# Minibinder design against a Lactobacillaceae flavodoxin-like protein

The binder covered a surface made of one helix and several neighbouring loops and strand ends on its target, a flavodoxin-like domain-containing protein from Lactobacillaceae. This surface offered methionine and aromatic side chains, along with small residues whose backbone was open to hydrogen bonding. All structures and binding effects described here were computed, and none was measured.

Target sequence: MKQLIIYYSWSGNTAALAHRLQQLMSADVFEIKVPAGTFSTDMYATSDIAKQQLTTGQLPALNEPLPNFGEYDEILVGGPVWSGSPATPVLALLELLKHGNVSAQLAPFYTHAGSAVGYEADFEKAAGSLTVLPGLSIAGSGTNDDTEIQKWVNRLK

Starting design, a helical minibinder of 63 residues: DEELMAALEEFFMNSTDERERRAFREFMRRARRIGNRREFKREIRRFAERNSHGEFLLDLLDR

Structure prediction before any mutation:
Amino acid sequence: MKQLIIYYSWSGNTAALAHRLQQLMSADVFEIKVPAGTFSTDMYATSDIAKQQLTTGQLPALNEPLPNFGEYDEILVGGPVWSGSPATPVLALLELLKHGNVSAQLAPFYTHAGSAVGYEADFEKAAGSLTVLPGLSIAGSGTNDDTEIQKWVNRLK
Amino acid sequence: DEELMAALEEFFMNSTDERERRAFREFMRRARRIGNRREFKREIRRFAERNSHGEFLLDLLDR
Repeated sequence: MKQLIIYYSWSGNTAALAHRLQQLMSADVFEIKVPAGTFSTDMYATSDIAKQQLTTGQLPALNEPLPNFGEYDEILVGGPVWSGSPATPVLALLELLKHGNVSAQLAPFYTHAGSAVGYEADFEKAAGSLTVLPGLSIAGSGTNDDTEIQKWVNRLK
Repeated sequence: DEELMAALEEFFMNSTDERERRAFREFMRRARRIGNRREFKREIRRFAERNSHGEFLLDLLDR
């Protein structure tokens, strides 16, 4: 019954969706931050950095403190779709959750620009043995998706 | 136009296709030189029409 909305946002769209979800449910909200300089404001540099993180397996550090994840029954995990997969800070979060004593169910929400096929499969793989609920896929800011968003929230109990 | 630039950035970060990413980089090099907003939008539309995931950009341009 206790829910956390936790998200990473680079361009602002995922943050906007997270705040809309907060308005529809009684949940704590937490934005993941990475150390200054981890990414660039330049999209080309950020894409190259993310690719290298994936290639080397050296995911970005997450700024502390982080929430006590053991307090929650459900954790809604949000991020942008980078090259069809969760953004690397979201993957870093999933590594922490996967190796923690977390009993919460995970529910992904993700923002994209028209391509999200394979995101939930990659998310589930990164979550390991944690239970992953069906996610919410939103193109852009989701201005015209209020009905879909509300239906998804209702399914999370 | 901040909304349009954000959408272009998201398009690039979202892309799964290296050919599309290279086409995007070439498009952006040309587009940065365009000062006229109407001409800039025309170049975005041309790019979007040639790419399989351009519908998001086309929808934004038509608002």

Each round made one or more changes to the working design, meaning the best design found up to that point, and was judged against it.

Round 1. E9I replaced binder Glu9, which lay against target Met43 from the binder's first helix. Predicted binding was diminished by the change. Ile9 kept that contact and reached target Trp10, but the neighbouring binder Glu10 no longer packed against target Ser11. The added hydrophobic contact may have come at the cost of the fit next door.

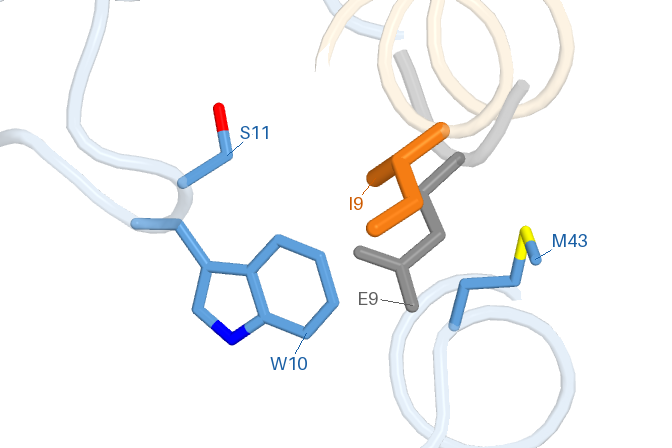
E9I near target Trp10, Ser11 and Met43, with the old side chain in gray, the new one in orange and target residues in blue. Here and below, any dashes link polar atoms that lie close in one sampled model; only those that persist from model to model count as bonds in the text.

Round 2. E9I/E10Y changed both Glu9, beside target Met43, and Glu10, which hydrogen-bonded to target Ser11 and touched target Asn13. This variant's computed binding was far weaker than that of the working design, and it could not be placed reliably on the target. Since E9I alone had cost less, the tyrosine probably added harm by putting a bulky ring at a polar contact.

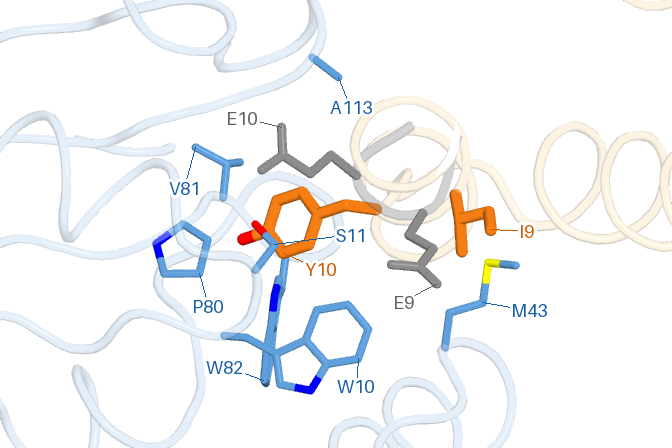
E9I/E10Y laid onto the earlier design's pose, near target Trp10, Ser11, Met43 and Trp82.

Round 3. E10S/R25E shortened Glu10, the partner of target Ser11 and Asn13, and reversed the charge of Arg25, which rested on target Tyr44 from the binder's second helix. When introduced together, the changes severely impaired predicted binding. No dependable bound structure emerged. Serine may have lacked the necessary reach, but its effect could not be separated from the charge reversal.

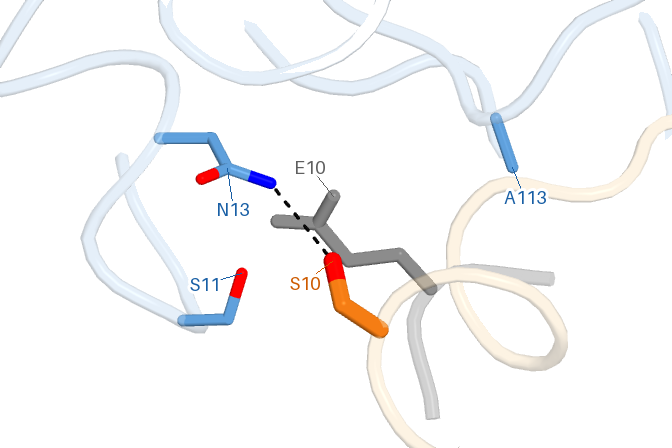
E10S with target Ser11, Asn13 and Ala113.

Round 4. F12V/M13S shrank two residues of the first helix. Phe12 had touched target Met43, Tyr44 and Ser47, while Met13 had nestled among target Trp10, Met43, Thr46, Ser47 and Trp82, its backbone bonded to that of target Ser83. In this variant, modelled recognition of the target was much poorer. Its position was uncertain, plausibly because so much hydrophobic packing had been removed at once.

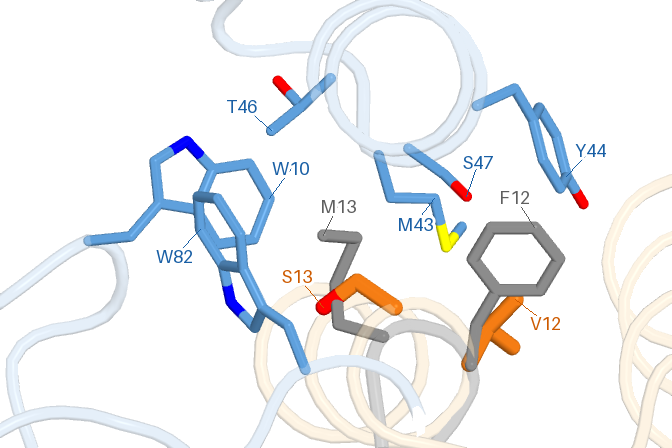
F12V/M13S laid onto the earlier design's pose, near target Trp10, Met43, Tyr44 and Trp82.

Round 5. N14I/R25V replaced Asn14, which hydrogen-bonded from the end of the first helix to the backbone of target Val81, Ala113, Gly114 and Ser115, and Arg25, which lay on target Tyr44. The mutant's predicted binding was greatly diminished, and no trustworthy arrangement of the complex was found. An isoleucine side chain cannot form hydrogen bonds, a likely cause, although losing the arginine may also have mattered.

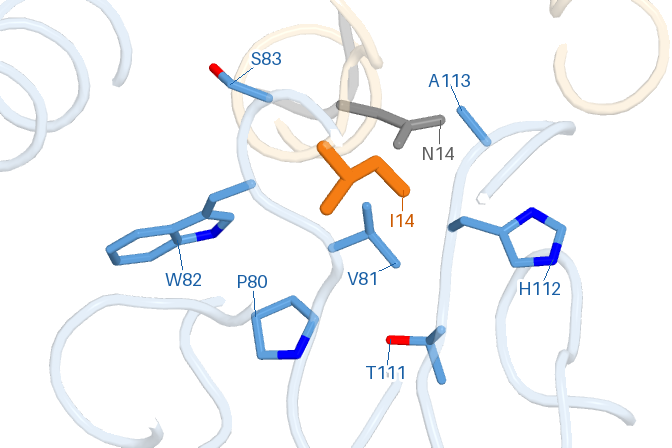
N14I among target Val81, Trp82, Ser83, His112 and Ala113.

Round 6. N14D/A48V put a charge on the same backbone-binding position 14 and enlarged Ala48, a third-helix residue with no lasting target contact. With these changes, the computed affinity fell. Asp14 kept a hydrogen bond only to the backbone of target Ala113, Val48 stayed out of the interface, and binder Glu10 lost its packing against target Ser11. Either the aspartate or an indirect effect of the valine could have been responsible.

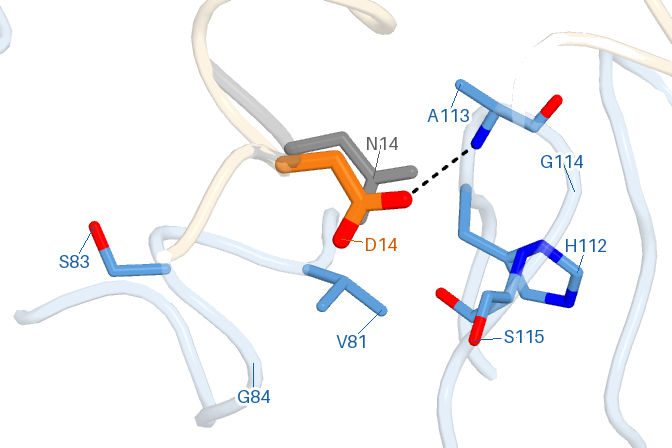
N14D beside target Val81, Ala113, Gly114 and Ser115.

Round 7. F12Y added a hydroxyl to Phe12, whose ring sat against target Met43, Tyr44 and Ser47. Predicted binding was greatly enhanced by it, and the variant became the working design. Tyr12 kept the same partners, and binder Glu9 gained a contact with target Trp10. A hydroxyl-bearing ring may suit this partly polar patch, but no new hydrogen bond appeared at that position, and the contacts did not explain the size of the gain.

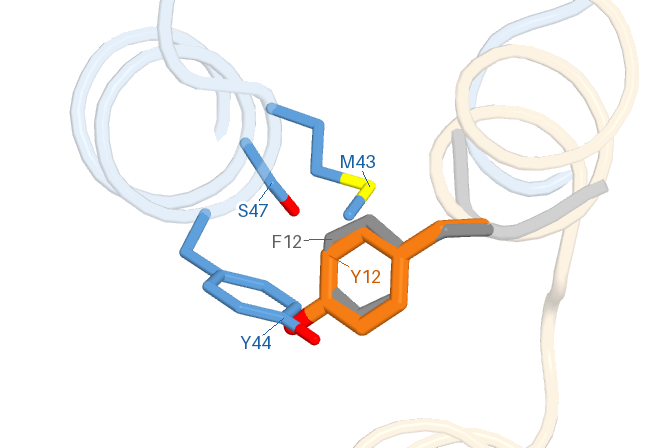
F12Y against target Met43, Tyr44 and Ser47.

Round 8. F11Y made the same substitution at Phe11, which only grazed target Ala113. The variant's modelled binding was weaker than that of the working design. Tyr11 had the same marginal contact, so the interface offered no explanation. The ring may serve mainly in the binder's own packing, where a hydroxyl could be unwelcome.

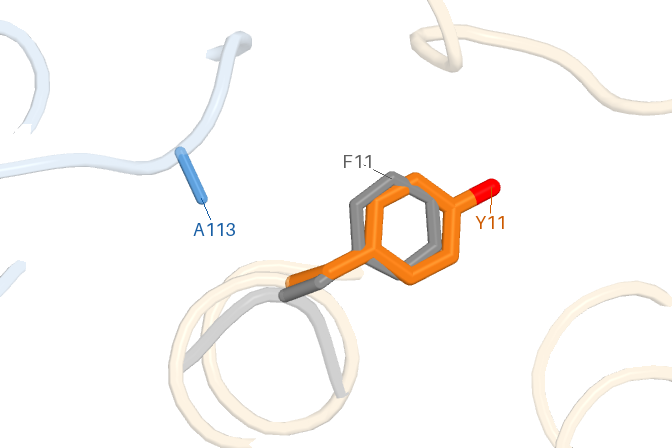
F11Y next to target Ala113.

Round 9. F11Y/T16R paired that change near target Ala113 with one at Thr16, a loop residue resting on target Ser83. Introduced into the working design, the pair sharply impaired predicted binding. Tyr11 still just brushed target Ala113, while Arg16 left target Ser83 and hydrogen-bonded to the backbone of target Val117. The loss exceeded that from F11Y alone, suggesting that the long arginine was a poor exchange for threonine despite its new bond.

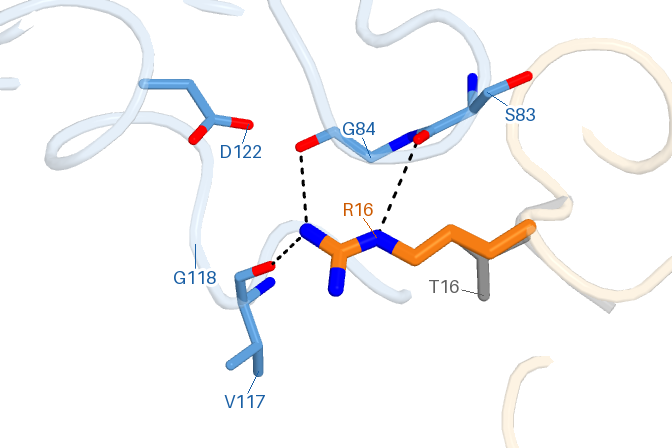
T16R with target Ser83, Gly84, Val117 and Asp122.

Round 10. N14D/F56Y changed Asn14, by now hydrogen-bonded to the backbone of target Ser83, Ala113 and Ser115, and Phe56, which covered target Ala113, Ala139 and Gly140 from the fourth helix. In this variant, predicted recognition of the target was better, and both changes were carried forward. Tyr56 kept the same neighbours. Asp14 bonded to the backbone of target Ala113, Gly114 and Ser115, used its own backbone to bond with target Gly84 and Ser115, and lay against target Val81, His112 and Ser115. Binder Glu10 reached target His112 and binder Arg21 bonded to target Ser47, while binder Met13 lost touch with target Trp10. A carboxylate can accept hydrogen bonds from a run of backbone amides, which may have helped. However, N14D had been part of a predicted loss in round 6, so any benefit apparently depended on context, and neither change could be credited alone.

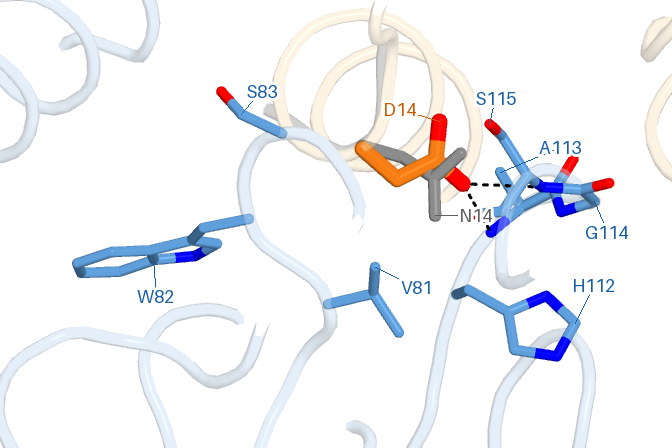
N14D among target Val81, Ser83, His112, Ala113, Gly114 and Ser115.

Round 11. S15V altered Ser15, a loop residue in faint contact with target Ser83 and Ser115. The mutant's computed binding was much diminished. Val15 made a backbone hydrogen bond to target Ser83, but binder Glu10 lost its hold on target Asn13 and His112. A branched side chain may have reshaped the loop and shifted the helix before it.

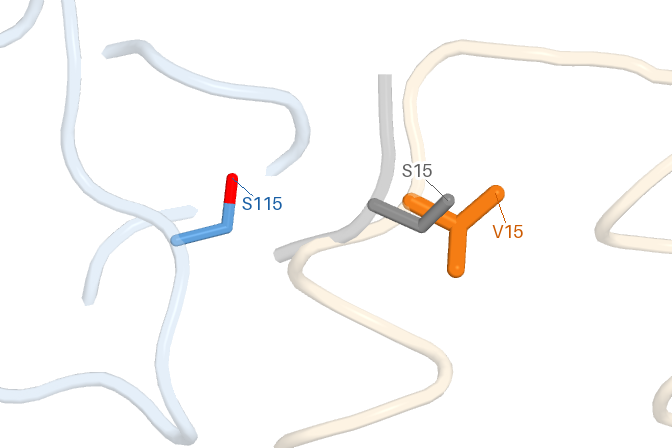
S15V beside target Ser115.

Round 12. E10N/Y56W replaced Glu10, which hydrogen-bonded to target Ser11 and Asn13 and touched target His112, and Tyr56, which lay over target Ala113, Ala139 and Gly140. With this pair, the predicted affinity fell steeply. Trp56 retained the ring's contacts, but Asn10 kept only the bond to target Ser11, and binder Asp14 lost contacts with target His112, Gly114 and Ser115. The shorter, neutral asparagine was a plausible cause, though the larger ring could also have disturbed the fit.

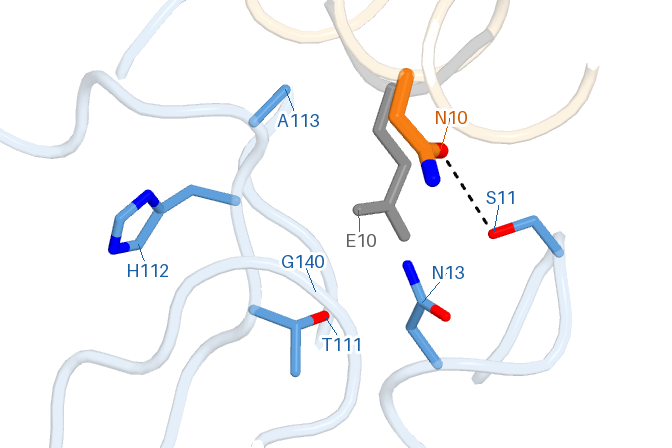
E10N with target Ser11, Asn13 and His112.

Round 13. R21Y replaced Arg21 of the second helix, which hydrogen-bonded to target Ser47 and Ser83 while sitting near the like charge of target Lys51. Modelled binding was heavily diminished by the change, and the binder had no well-defined placement. The arginine's reach and hydrogen bonds probably outweighed any repulsion, and a rigid ring may not have fitted there.

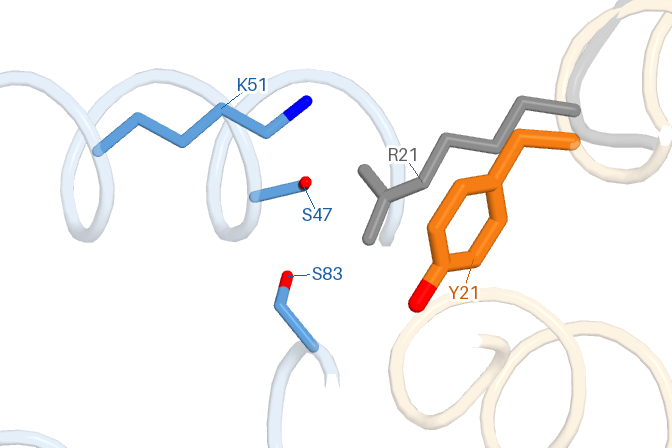
R21Y laid onto the earlier design's pose, near target Ser47, Lys51 and Ser83.

Round 14. E9V changed Glu9, which at this stage touched target Trp10 and Met43. The variant's predicted binding was on par with that of the working design, and the change was not kept. Val9 held both contacts, and binder Asp14 gained one with target Ala113. The charge therefore seemed dispensable here. The loss with isoleucine in round 1 may have reflected its larger size or the different surrounding sequence.

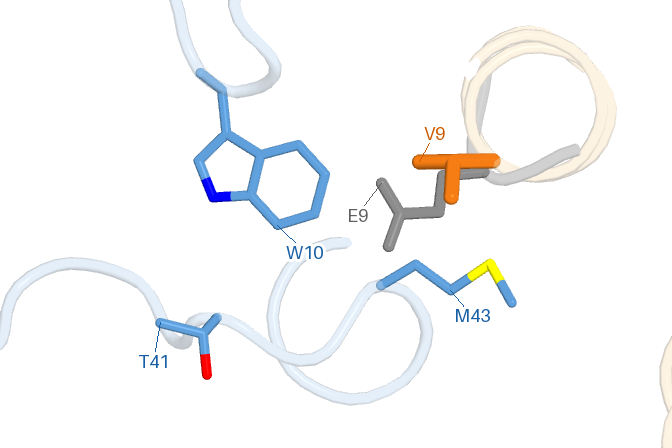
E9V near target Trp10, Thr41 and Met43.

Round 15. D14S/H53L replaced Asp14, with its bonds to the backbone of target Ala113, Gly114 and Ser115, and His53, a loop residue leaning on the last two of these. Once introduced, the changes strongly impaired computed binding. Ser14 kept only its contact with target Val81 and its backbone bond to target Gly84. Leu53 made no steady contact, and binder Glu10 lost target His112. Both changes withdrew contacts from the same target loop, so both may have contributed.

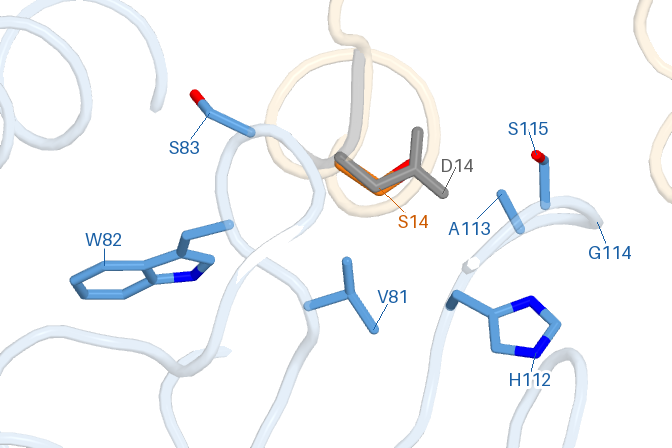
D14S among target Val81, His112, Ala113, Gly114 and Ser115.

Round 16. A7S/D14F changed Ala7, a first-helix residue that scarcely reached target Ala113, and Asp14, the centre of the hydrogen bonding to the target backbone. In this variant, predicted recognition was far poorer, and the bound geometry was unresolved. Phenylalanine was the likelier cause, being bulky and unable to replace the carboxylate's bonds, but neither change was tried alone.

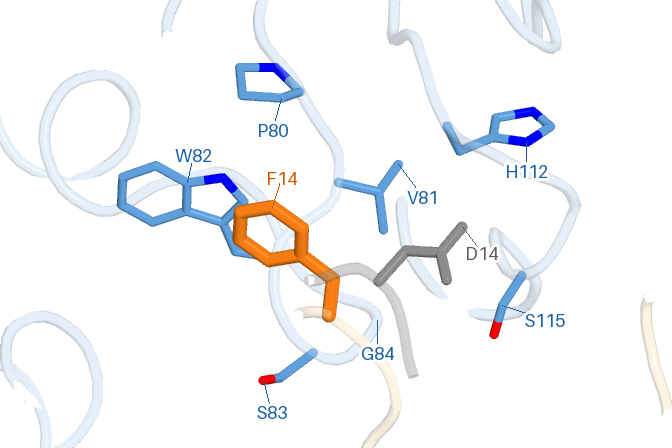
D14F laid onto the earlier design's pose, near target Val81, Gly84, His112 and Ser115.

Round 17. E9T/F11D replaced Glu9, against target Trp10 and Met43, and Phe11, at the fringe of target Ala113. With these changes, the expected affinity dropped sharply, and the model gave no reliable contacts. Because position 9 had tolerated the similarly shaped valine, suspicion fell on Asp11, whose charge may have upset the binder's own packing.

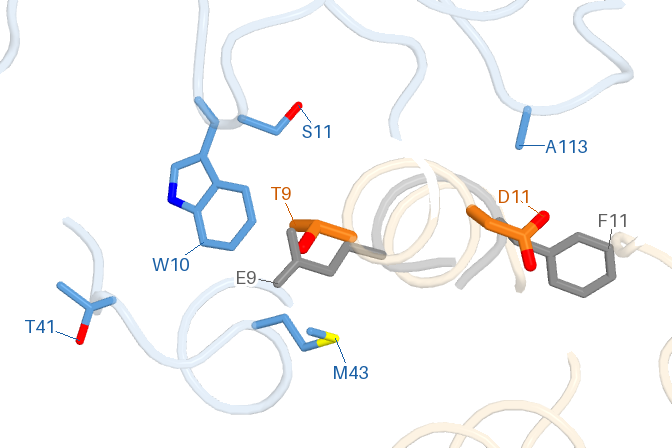
E9T/F11D with target Trp10, Met43 and Ala113.

The best design overall was the one from round 10, carrying F12Y/N14D/F56Y, and its predicted binding was far better than that of the start.

Final sequence: DEELMAALEEFYMDSTDERERRAFREFMRRARRIGNRREFKREIRRFAERNSHGEYLLDLLDR

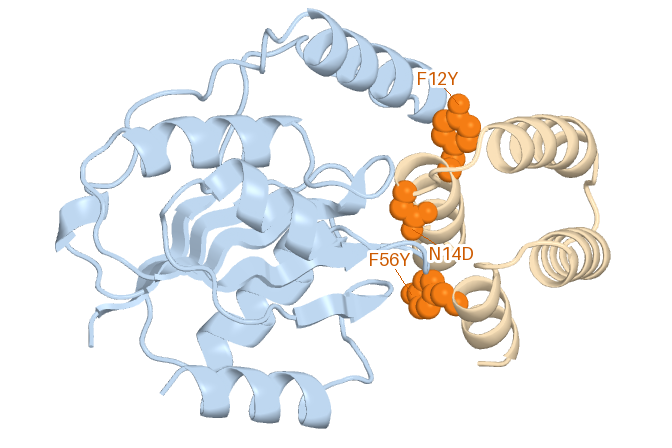
The whole final complex, with the target in pale blue, the binder in pale orange and the F12Y/N14D/F56Y side chains as orange spheres.

The predictions favored large, mostly hydrophobic side chains against the target helix bearing Met43, Tyr44 and Ser47. Tyrosine at binder position 12 was the only improvement traced to a single change, and binder Met13 beside it bridged that helix and target Trp82. On the binder's second helix, Phe24 and Arg25 covered target Tyr44, Glu18 formed a salt bridge with target Lys51, and Arg21 supplied a long hydrogen-bond donor for target Ser47 and Ser83.

At the target's loops, the predictions favored closely fitted polar groups: a long acidic residue at binder position 10 for target Ser11 and Asn13, and a compact hydrogen-bonding one at position 14 for the backbone of target Ala113 to Ser115. Aspartate did best there in the company of binder Tyr12 and Tyr56, the latter covering target Ala113, Ala139 and Gly140. Binder position 9 accepted valine without predicted gain.

The predictions argued against replacing binder Phe11 with tyrosine, Ser15 with valine or Arg21 with tyrosine, even though the first two hardly touched the target. Less directly, the paired changes warned against shrinking binder positions 12 and 13, shortening Glu10 or making it aromatic, placing arginine at 16, and putting serine or a hydrophobic side chain at 14.